Biochemist: A phenylalanine flanked by lysines marks the site on our target, a Rieske domain-containing protein from Erythrobacteraceae.

The target sequence is: MALELIAQAEEVPLNDTVVVEHGGEQVLLARTAFGVFAVENRCSHAYQELHGGKVKKVMIFCPLHGAGFDLRNGCPKGKLTDKPIKAWHCEETEEGIAVDLSIRLDPPED

The starting 85-residue minibinder is: NSYAEIFFMSREEMRKEVMRIMIESGVLKKDYEAVMDFALDAYDWVEKMKKKGVSEENIENMAEVLAEEFEEFIEEIVEADKKNQ

Predicted complex (target, then binder):
Amino acid sequence: MALELIAQAEEVPLNDTVVVEHGGEQVLLARTAFGVFAVENRCSHAYQELHGGKVKKVMIFCPLHGAGFDLRNGCPKGKLTDKPIKAWHCEETEEGIAVDLSIRLDPPED
Amino acid sequence: NSYAEIFFMSREEMRKEVMRIMIESGVLKKDYEAVMDFALDAYDWVEKMKKKGVSEENIENMAEVLAEEFEEFIEEIVEADKKNQ
């Protein structure tokens, strides 16, 4: 249960993504005008990597089939999938971008 | 989902339609560039996905989601302008 620095601010340009291996996860960091977000680098529709997808407002769209996910909570939008992706607590400080993998923002799975 | 239709027009037709939408929605001229940029960026992404061979069904779904985001963006801009009066 620890917030850990995993990237510097300049590593994640506006409307772009970077993937960081952290705590056994591929963490995708995405920067928008609305903040920096951390989600798993795996689309729940076709299990393709999300890196290289389109970041728009608070959404990311999978580069393979265009499945859309809300970066704030990992929830899908549209009809391609009903399965969320993992989303984690993420903060940007003067020291960089930090993530706490113990704080899940996506809906619980039964 | 009338806004989703902009992703199935030519780029020039889409620009004209977005201008019409902004005028009808009450977007102020100072915000025209931001709204048009949002729409063009989304349009160009959809065109990229079409060129990659993404199925029509998946393109339609992506267009519907992007149209909702565009509509919400316009609503937020119009509401913000009302608070600044």

How do they meet?

Structural biologist: The binder's third and fourth helices lie across target Phe61, reaching Lys54, Lys56, Lys57, Lys77 and the loop from Pro63 to His65. All structures and binding outcomes here are computed, and none has been measured. Each mutant is compared with the template, the best design so far.

Biochemist: What would you expect p.Phe38Leu with p.Glu76Tyr to do to binding?

Structural biologist: Probably weaken it greatly, with no reliable pose predicted. Binder Phe38 rests against target Lys56 and hydrogen-bonds to it through the backbone, while Glu76 pairs with target Lys57. Losing the ring or the charge could be responsible.

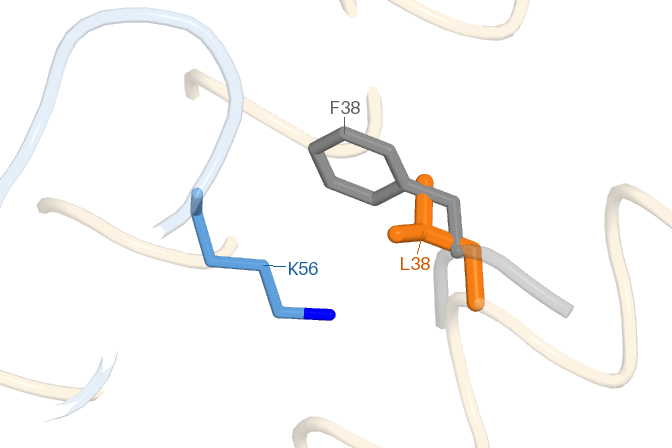
The p.Phe38Leu substitution beside target Lys56, with the old side chain gray, the new one orange and target residues blue. In every panel, a dashed line is a polar contact in that particular model; some don't hold up in repeat predictions, and the text doesn't count them.

Biochemist: With p.Val65Asp and p.Glu69Lys, is binding tightened or loosened?

Structural biologist: Much loosened, the prediction suggests, and the pose is uncertain. Binder Val65 covers target Phe61, an unwelcoming place for a charge. Glu69 forms a salt bridge with target Lys77, which a lysine would presumably repel.

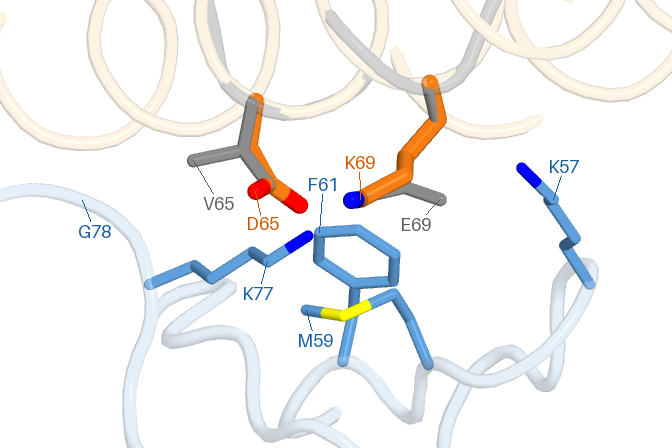
The p.Glu69Lys and p.Val65Asp substitutions overlaid on the earlier pose, near target Met59, Phe61 and Lys77.

Biochemist: How do p.Met49Arg, p.Asn61Asp and p.Met62Thr change binding?

Structural biologist: They boost predicted binding, and this mutant becomes the template. Where binder Met49 simply touched target Pro63, Leu64 and His65, arginine hydrogen-bonds to their backbone. Thr62 stays against target Phe61 and adds a bond to the Gly66 backbone, while Asp61 keeps the asparagine's contacts with target Gly78 to Leu80. The new bonds may outweigh one lost from binder Lys52, but no substitution can claim the gain alone.

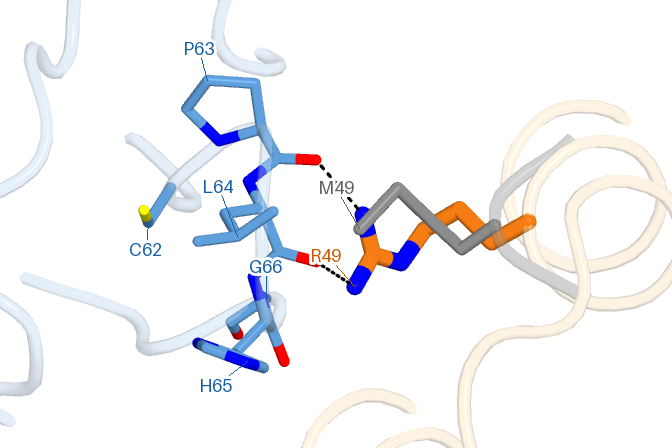
The p.Met49Arg substitution beside target Pro63, Leu64 and His65.

Biochemist: What do you expect from p.Asp41Trp?

Structural biologist: Probably far weaker binding, with no dependable pose. Binder Asp41 bridges target Lys54 and Lys56 in the template, and a bulky neutral ring cannot replace those charge pairs.

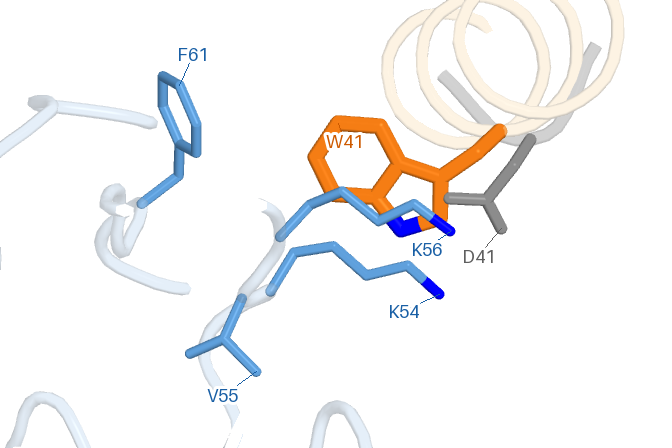
The p.Asp41Trp substitution near target Lys54 and Lys56.

Biochemist: Do p.Trp45Phe, p.Asn58Glu and p.Val65Trp tighten or loosen binding?

Structural biologist: They loosen it sharply in the model, which finds no convincing pose. In the template, binder Trp45 and Val65 both contact target Phe61, and Asn58 meets target Leu80. Tryptophan may be too large for position 65, though it is not tested alone.

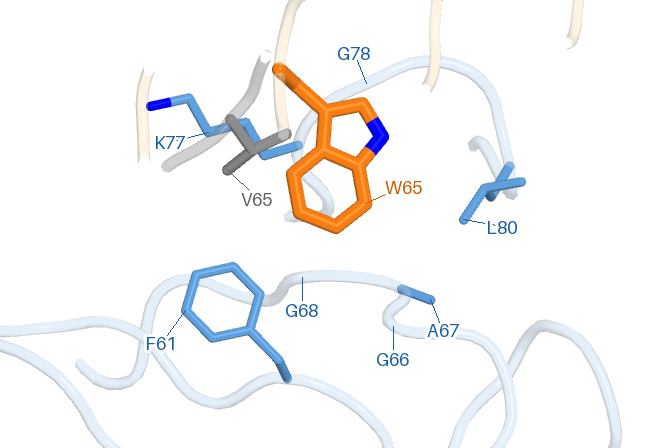
The p.Val65Trp substitution near target Phe61 and Lys77.

Biochemist: Explain briefly how p.Glu69Val changes binding.

Structural biologist: It improves predicted binding and joins the template. The glutamate touched target Met59 and paired with Lys77; valine lies against target Lys57 instead. A lysine's stem is hydrocarbon, so a compact nonpolar neighbour may be worth more here than the salt bridge.

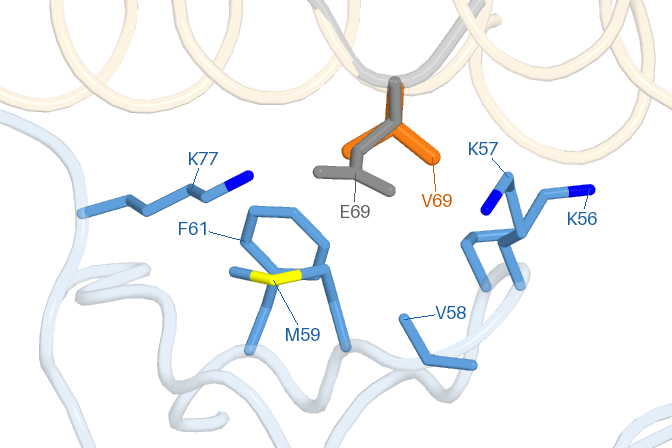
The p.Glu69Val substitution among target Lys56, Lys57, Met59 and Lys77.

Biochemist: What should p.Arg49Glu, p.Glu72Asp and p.Phe73Lys do?

Structural biologist: Probably weaken binding severely; no pose is trustworthy. Glutamate cannot donate the hydrogen bonds that binder Arg49 gives the target loop. The shorter Asp72 might also miss target Lys77, and position 73 brings positive charge near target Lys57.

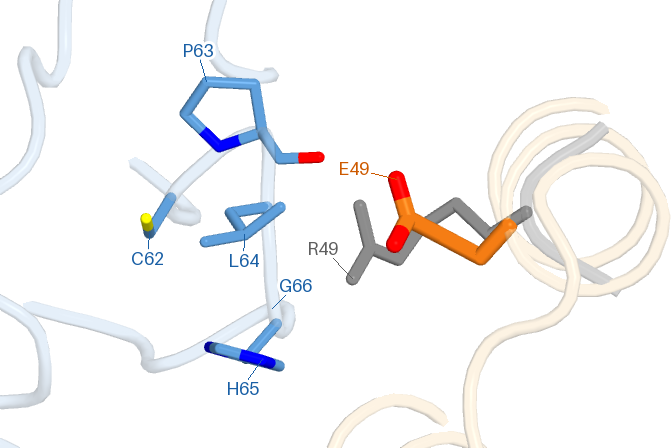
The p.Arg49Glu substitution overlaid on the earlier pose, beside target Pro63, Leu64 and His65.

Biochemist: Tighter or looser with p.Ala42Val and p.Glu76Tyr?

Structural biologist: Looser, by the look of the prediction. Binder position 42 only grazes target Lys56 either way. Tyr76 trades the salt bridge with target Lys57 for contact with Phe34, and binder Phe38 loses its backbone hydrogen bond. Those polar losses plausibly explain it.

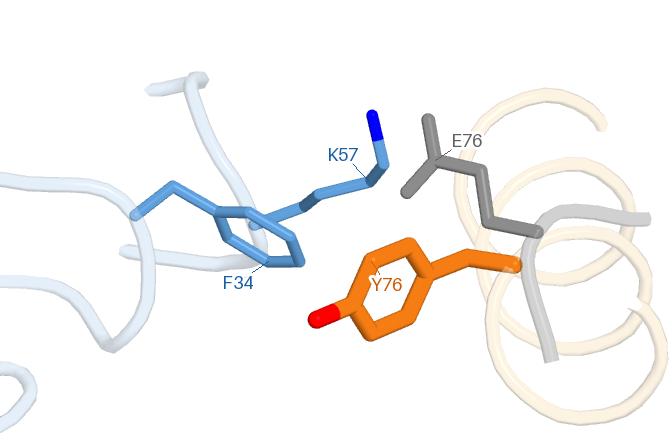
The p.Glu76Tyr substitution near target Phe34 and Lys57.

Biochemist: How is binding changed by p.Phe38Tyr, p.Ala42Glu and p.Asn58Arg?

Structural biologist: It is heavily eroded in the prediction. Binder Glu42 and Arg58 settle against target Lys56 and His65 respectively, but Tyr38 lacks the phenylalanine's contact with target Lys57, and binder Leu66 leaves Lys56. Nonpolar packing around these lysines may be what suffers.

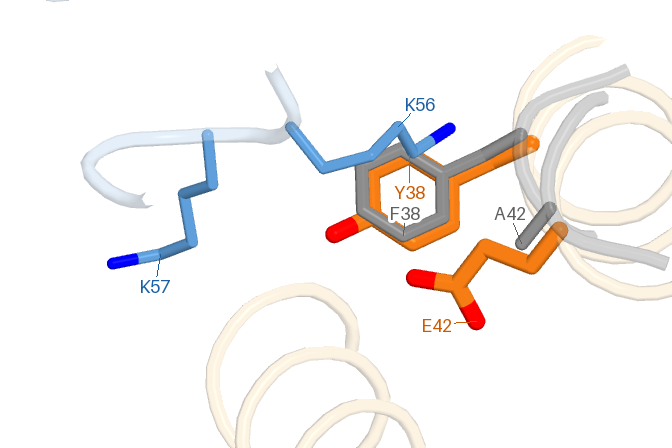
The p.Phe38Tyr and p.Ala42Glu substitutions beside target Lys56 and Lys57.

Biochemist: What would you expect of p.Glu64Asn with p.Glu76Asp?

Structural biologist: Probably stronger binding, and both enter the template. Binder position 64 has no consistent target contact before or after, Asp76 keeps the salt bridge to target Lys57, and Arg49 loses its bond to target His65. These contacts do not explain the gain.

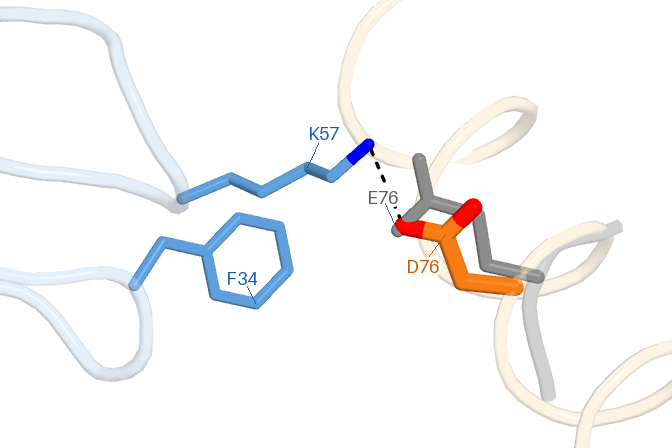
The p.Glu76Asp substitution near target Phe34 and Lys57.

Biochemist: Is binding tightened or loosened by p.Met36Glu, p.Trp45Phe and p.Ser55Pro?

Structural biologist: Seemingly neither, as modelled, so the template stays. Binder positions 36 and 55 make no lasting target contact. Phe45 retains the tryptophan's contacts with target Lys54 and Phe61 and adds Gly66, suggesting that the smaller ring suffices.

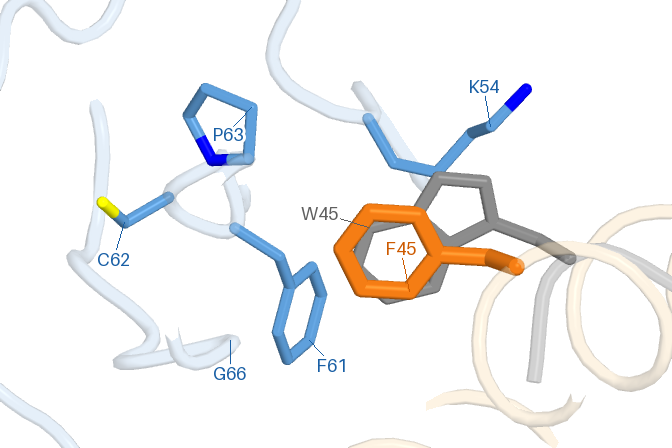
The p.Trp45Phe substitution near target Lys54, Phe61 and Gly66.

Biochemist: How does p.Trp45Phe affect binding alongside p.Glu5Tyr and p.Asn58Asp?

Structural biologist: Predicted binding stays about as is. Binder Phe45 makes the same contacts again, position 5 is off the interface, and Asp58 leans on target Leu80, which the asparagine only brushed. None is kept.

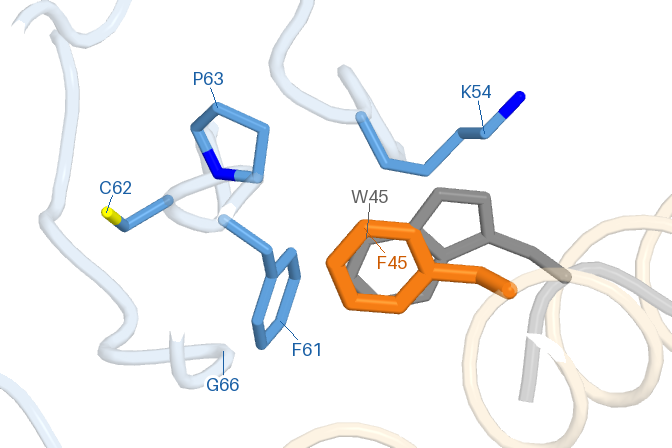
The p.Trp45Phe substitution beside target Lys54, Phe61 and Gly66.

Biochemist: What do you expect when p.Asn58Asp comes with p.Glu75Arg?

Structural biologist: Probably nothing. Binder Asp58 again gains contact with target Leu80, without evident benefit, and position 75 holds no steady target contact with either charge.

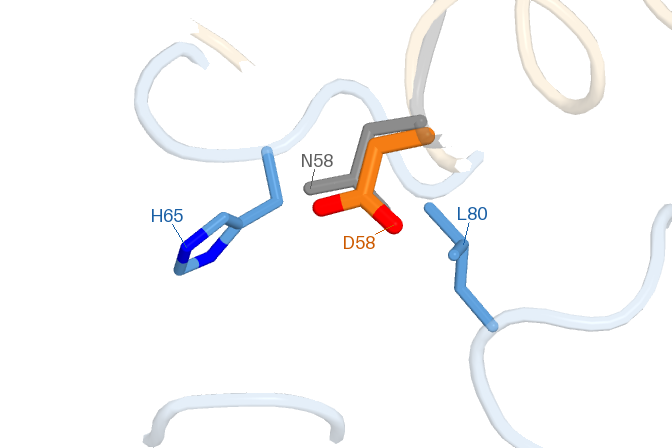
The p.Asn58Asp substitution near target His65 and Leu80.

Biochemist: With p.Phe38His, p.Asn58Gln and p.Glu72Pro, tighter or looser?

Structural biologist: Far looser, by the look of the model. Binder Gln58 gains contact with target His65 and Leu80, but His38 no longer reaches target Lys57. Pro72 forfeits the glutamate's salt bridges to target Lys57 and Lys77, and may also distort the fourth helix.

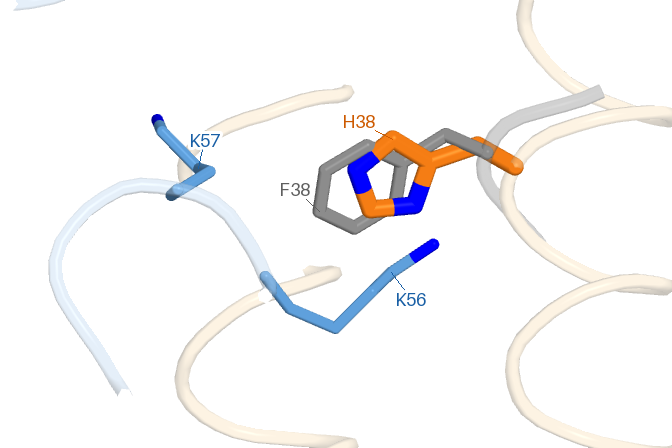
The p.Phe38His substitution beside target Lys56 and Lys57.

Biochemist: How does p.Met36Glu alone change binding?

Structural biologist: It leaves predicted binding about the same and is not kept. Neither side chain steadily engages the target.

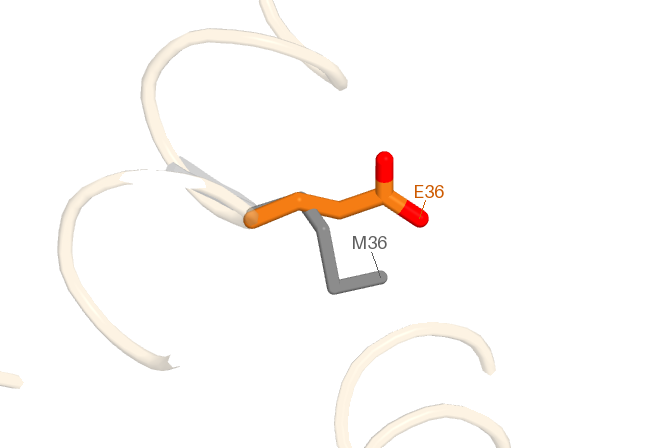
The p.Met36Glu substitution, with no target residue near enough to draw.

Biochemist: What would p.Val69Gln do to binding strength?

Structural biologist: Probably reduce it a great deal. In the current template, binder Val69 nestles against target Lys56, Lys57 and Met59. Glutamine keeps only Met59, and binder Glu72 loses its bridge to target Lys77. Like the original glutamate, it seems too long and polar for this spot.

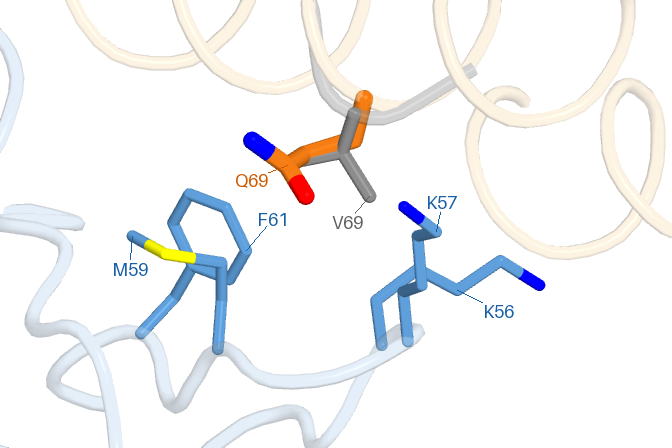
The p.Val69Gln substitution among target Lys56, Lys57 and Met59.

Biochemist: Do p.Glu72Thr and p.Asp76Glu tighten or loosen binding?

Structural biologist: They loosen it, according to the prediction. Binder Glu76 still pairs with target Lys57, but Thr72 merely touches that lysine, giving up salt bridges to it and Lys77. That is a likely cost, although reversing the earlier substitution at 76 could contribute.

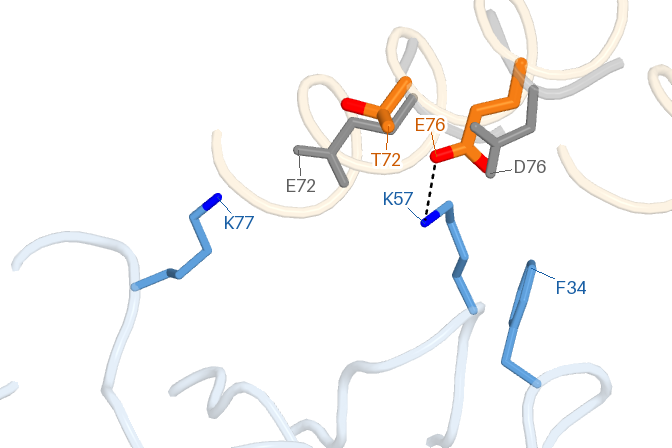
The p.Asp76Glu and p.Glu72Thr substitutions near target Lys57 and Lys77.

Biochemist: Explain how p.Arg49Glu with p.Phe73Ile changes binding.

Structural biologist: It badly erodes predicted binding, leaving no credible pose. Binder Phe73 only skims target Lys57, whereas Arg49 bonds to the backbone of target Pro63 and Leu64. Both mutants carrying Glu49 fare poorly, which suggests that an acid does not suit this loop.

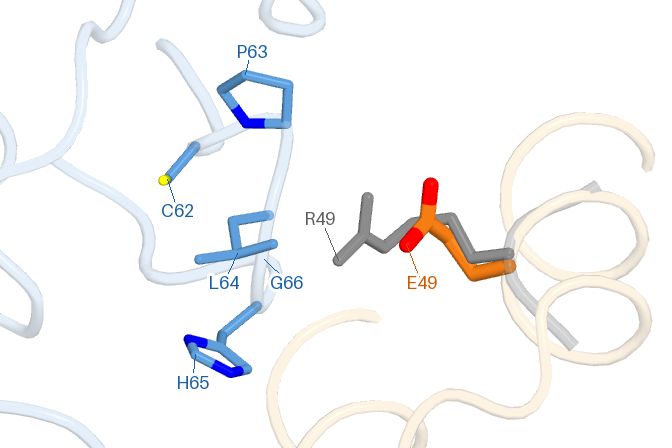
The p.Arg49Glu substitution laid onto the earlier pose, near target Pro63 and Leu64.

Biochemist: Which design is best overall?

Structural biologist: The template carrying p.Met49Arg, p.Asn61Asp, p.Met62Thr, p.Glu64Asn, p.Glu69Val and p.Glu76Asp. It is predicted to bind far better than the start, with a confidently modelled interface.

Its sequence is: NSYAEIFFMSREEMRKEVMRIMIESGVLKKDYEAVMDFALDAYDWVEKRKKKGVSEENIEDTANVLAEVFEEFIEDIVEADKKNQ

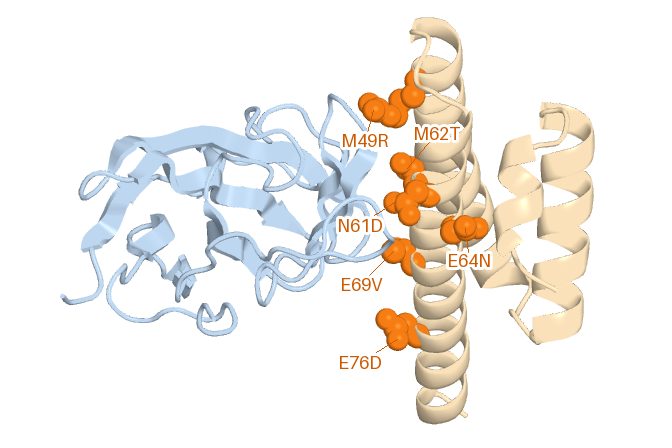
The final complex, with the target pale blue, the binder pale orange and side chains that differ from the start as orange spheres.

Biochemist: What does this target want from a binder?

Structural biologist: The predictions favor a nonpolar centre with acids around it. Target Phe61 is covered by an aromatic ring at binder position 45, with Thr62, Val65 and Leu66 alongside, while binder Phe38 and Val69 lie against target Lys56 and Lys57. Binder Asp41 pairs with target Lys54 and Lys56, and acids at 68, 72 and 76 serve target Lys57 and Lys77. Binder Arg49, Asp61 and Thr62 hydrogen-bond to the target backbone.

The clearest things to avoid, each shown by a single substitution, are tryptophan in place of binder Asp41 and a longer polar side chain at 69. Mutants with several substitutions also argue, less directly, against an acid at 49, charge or bulk at 65, replacing Phe38, and removing the acids at 72 and 76.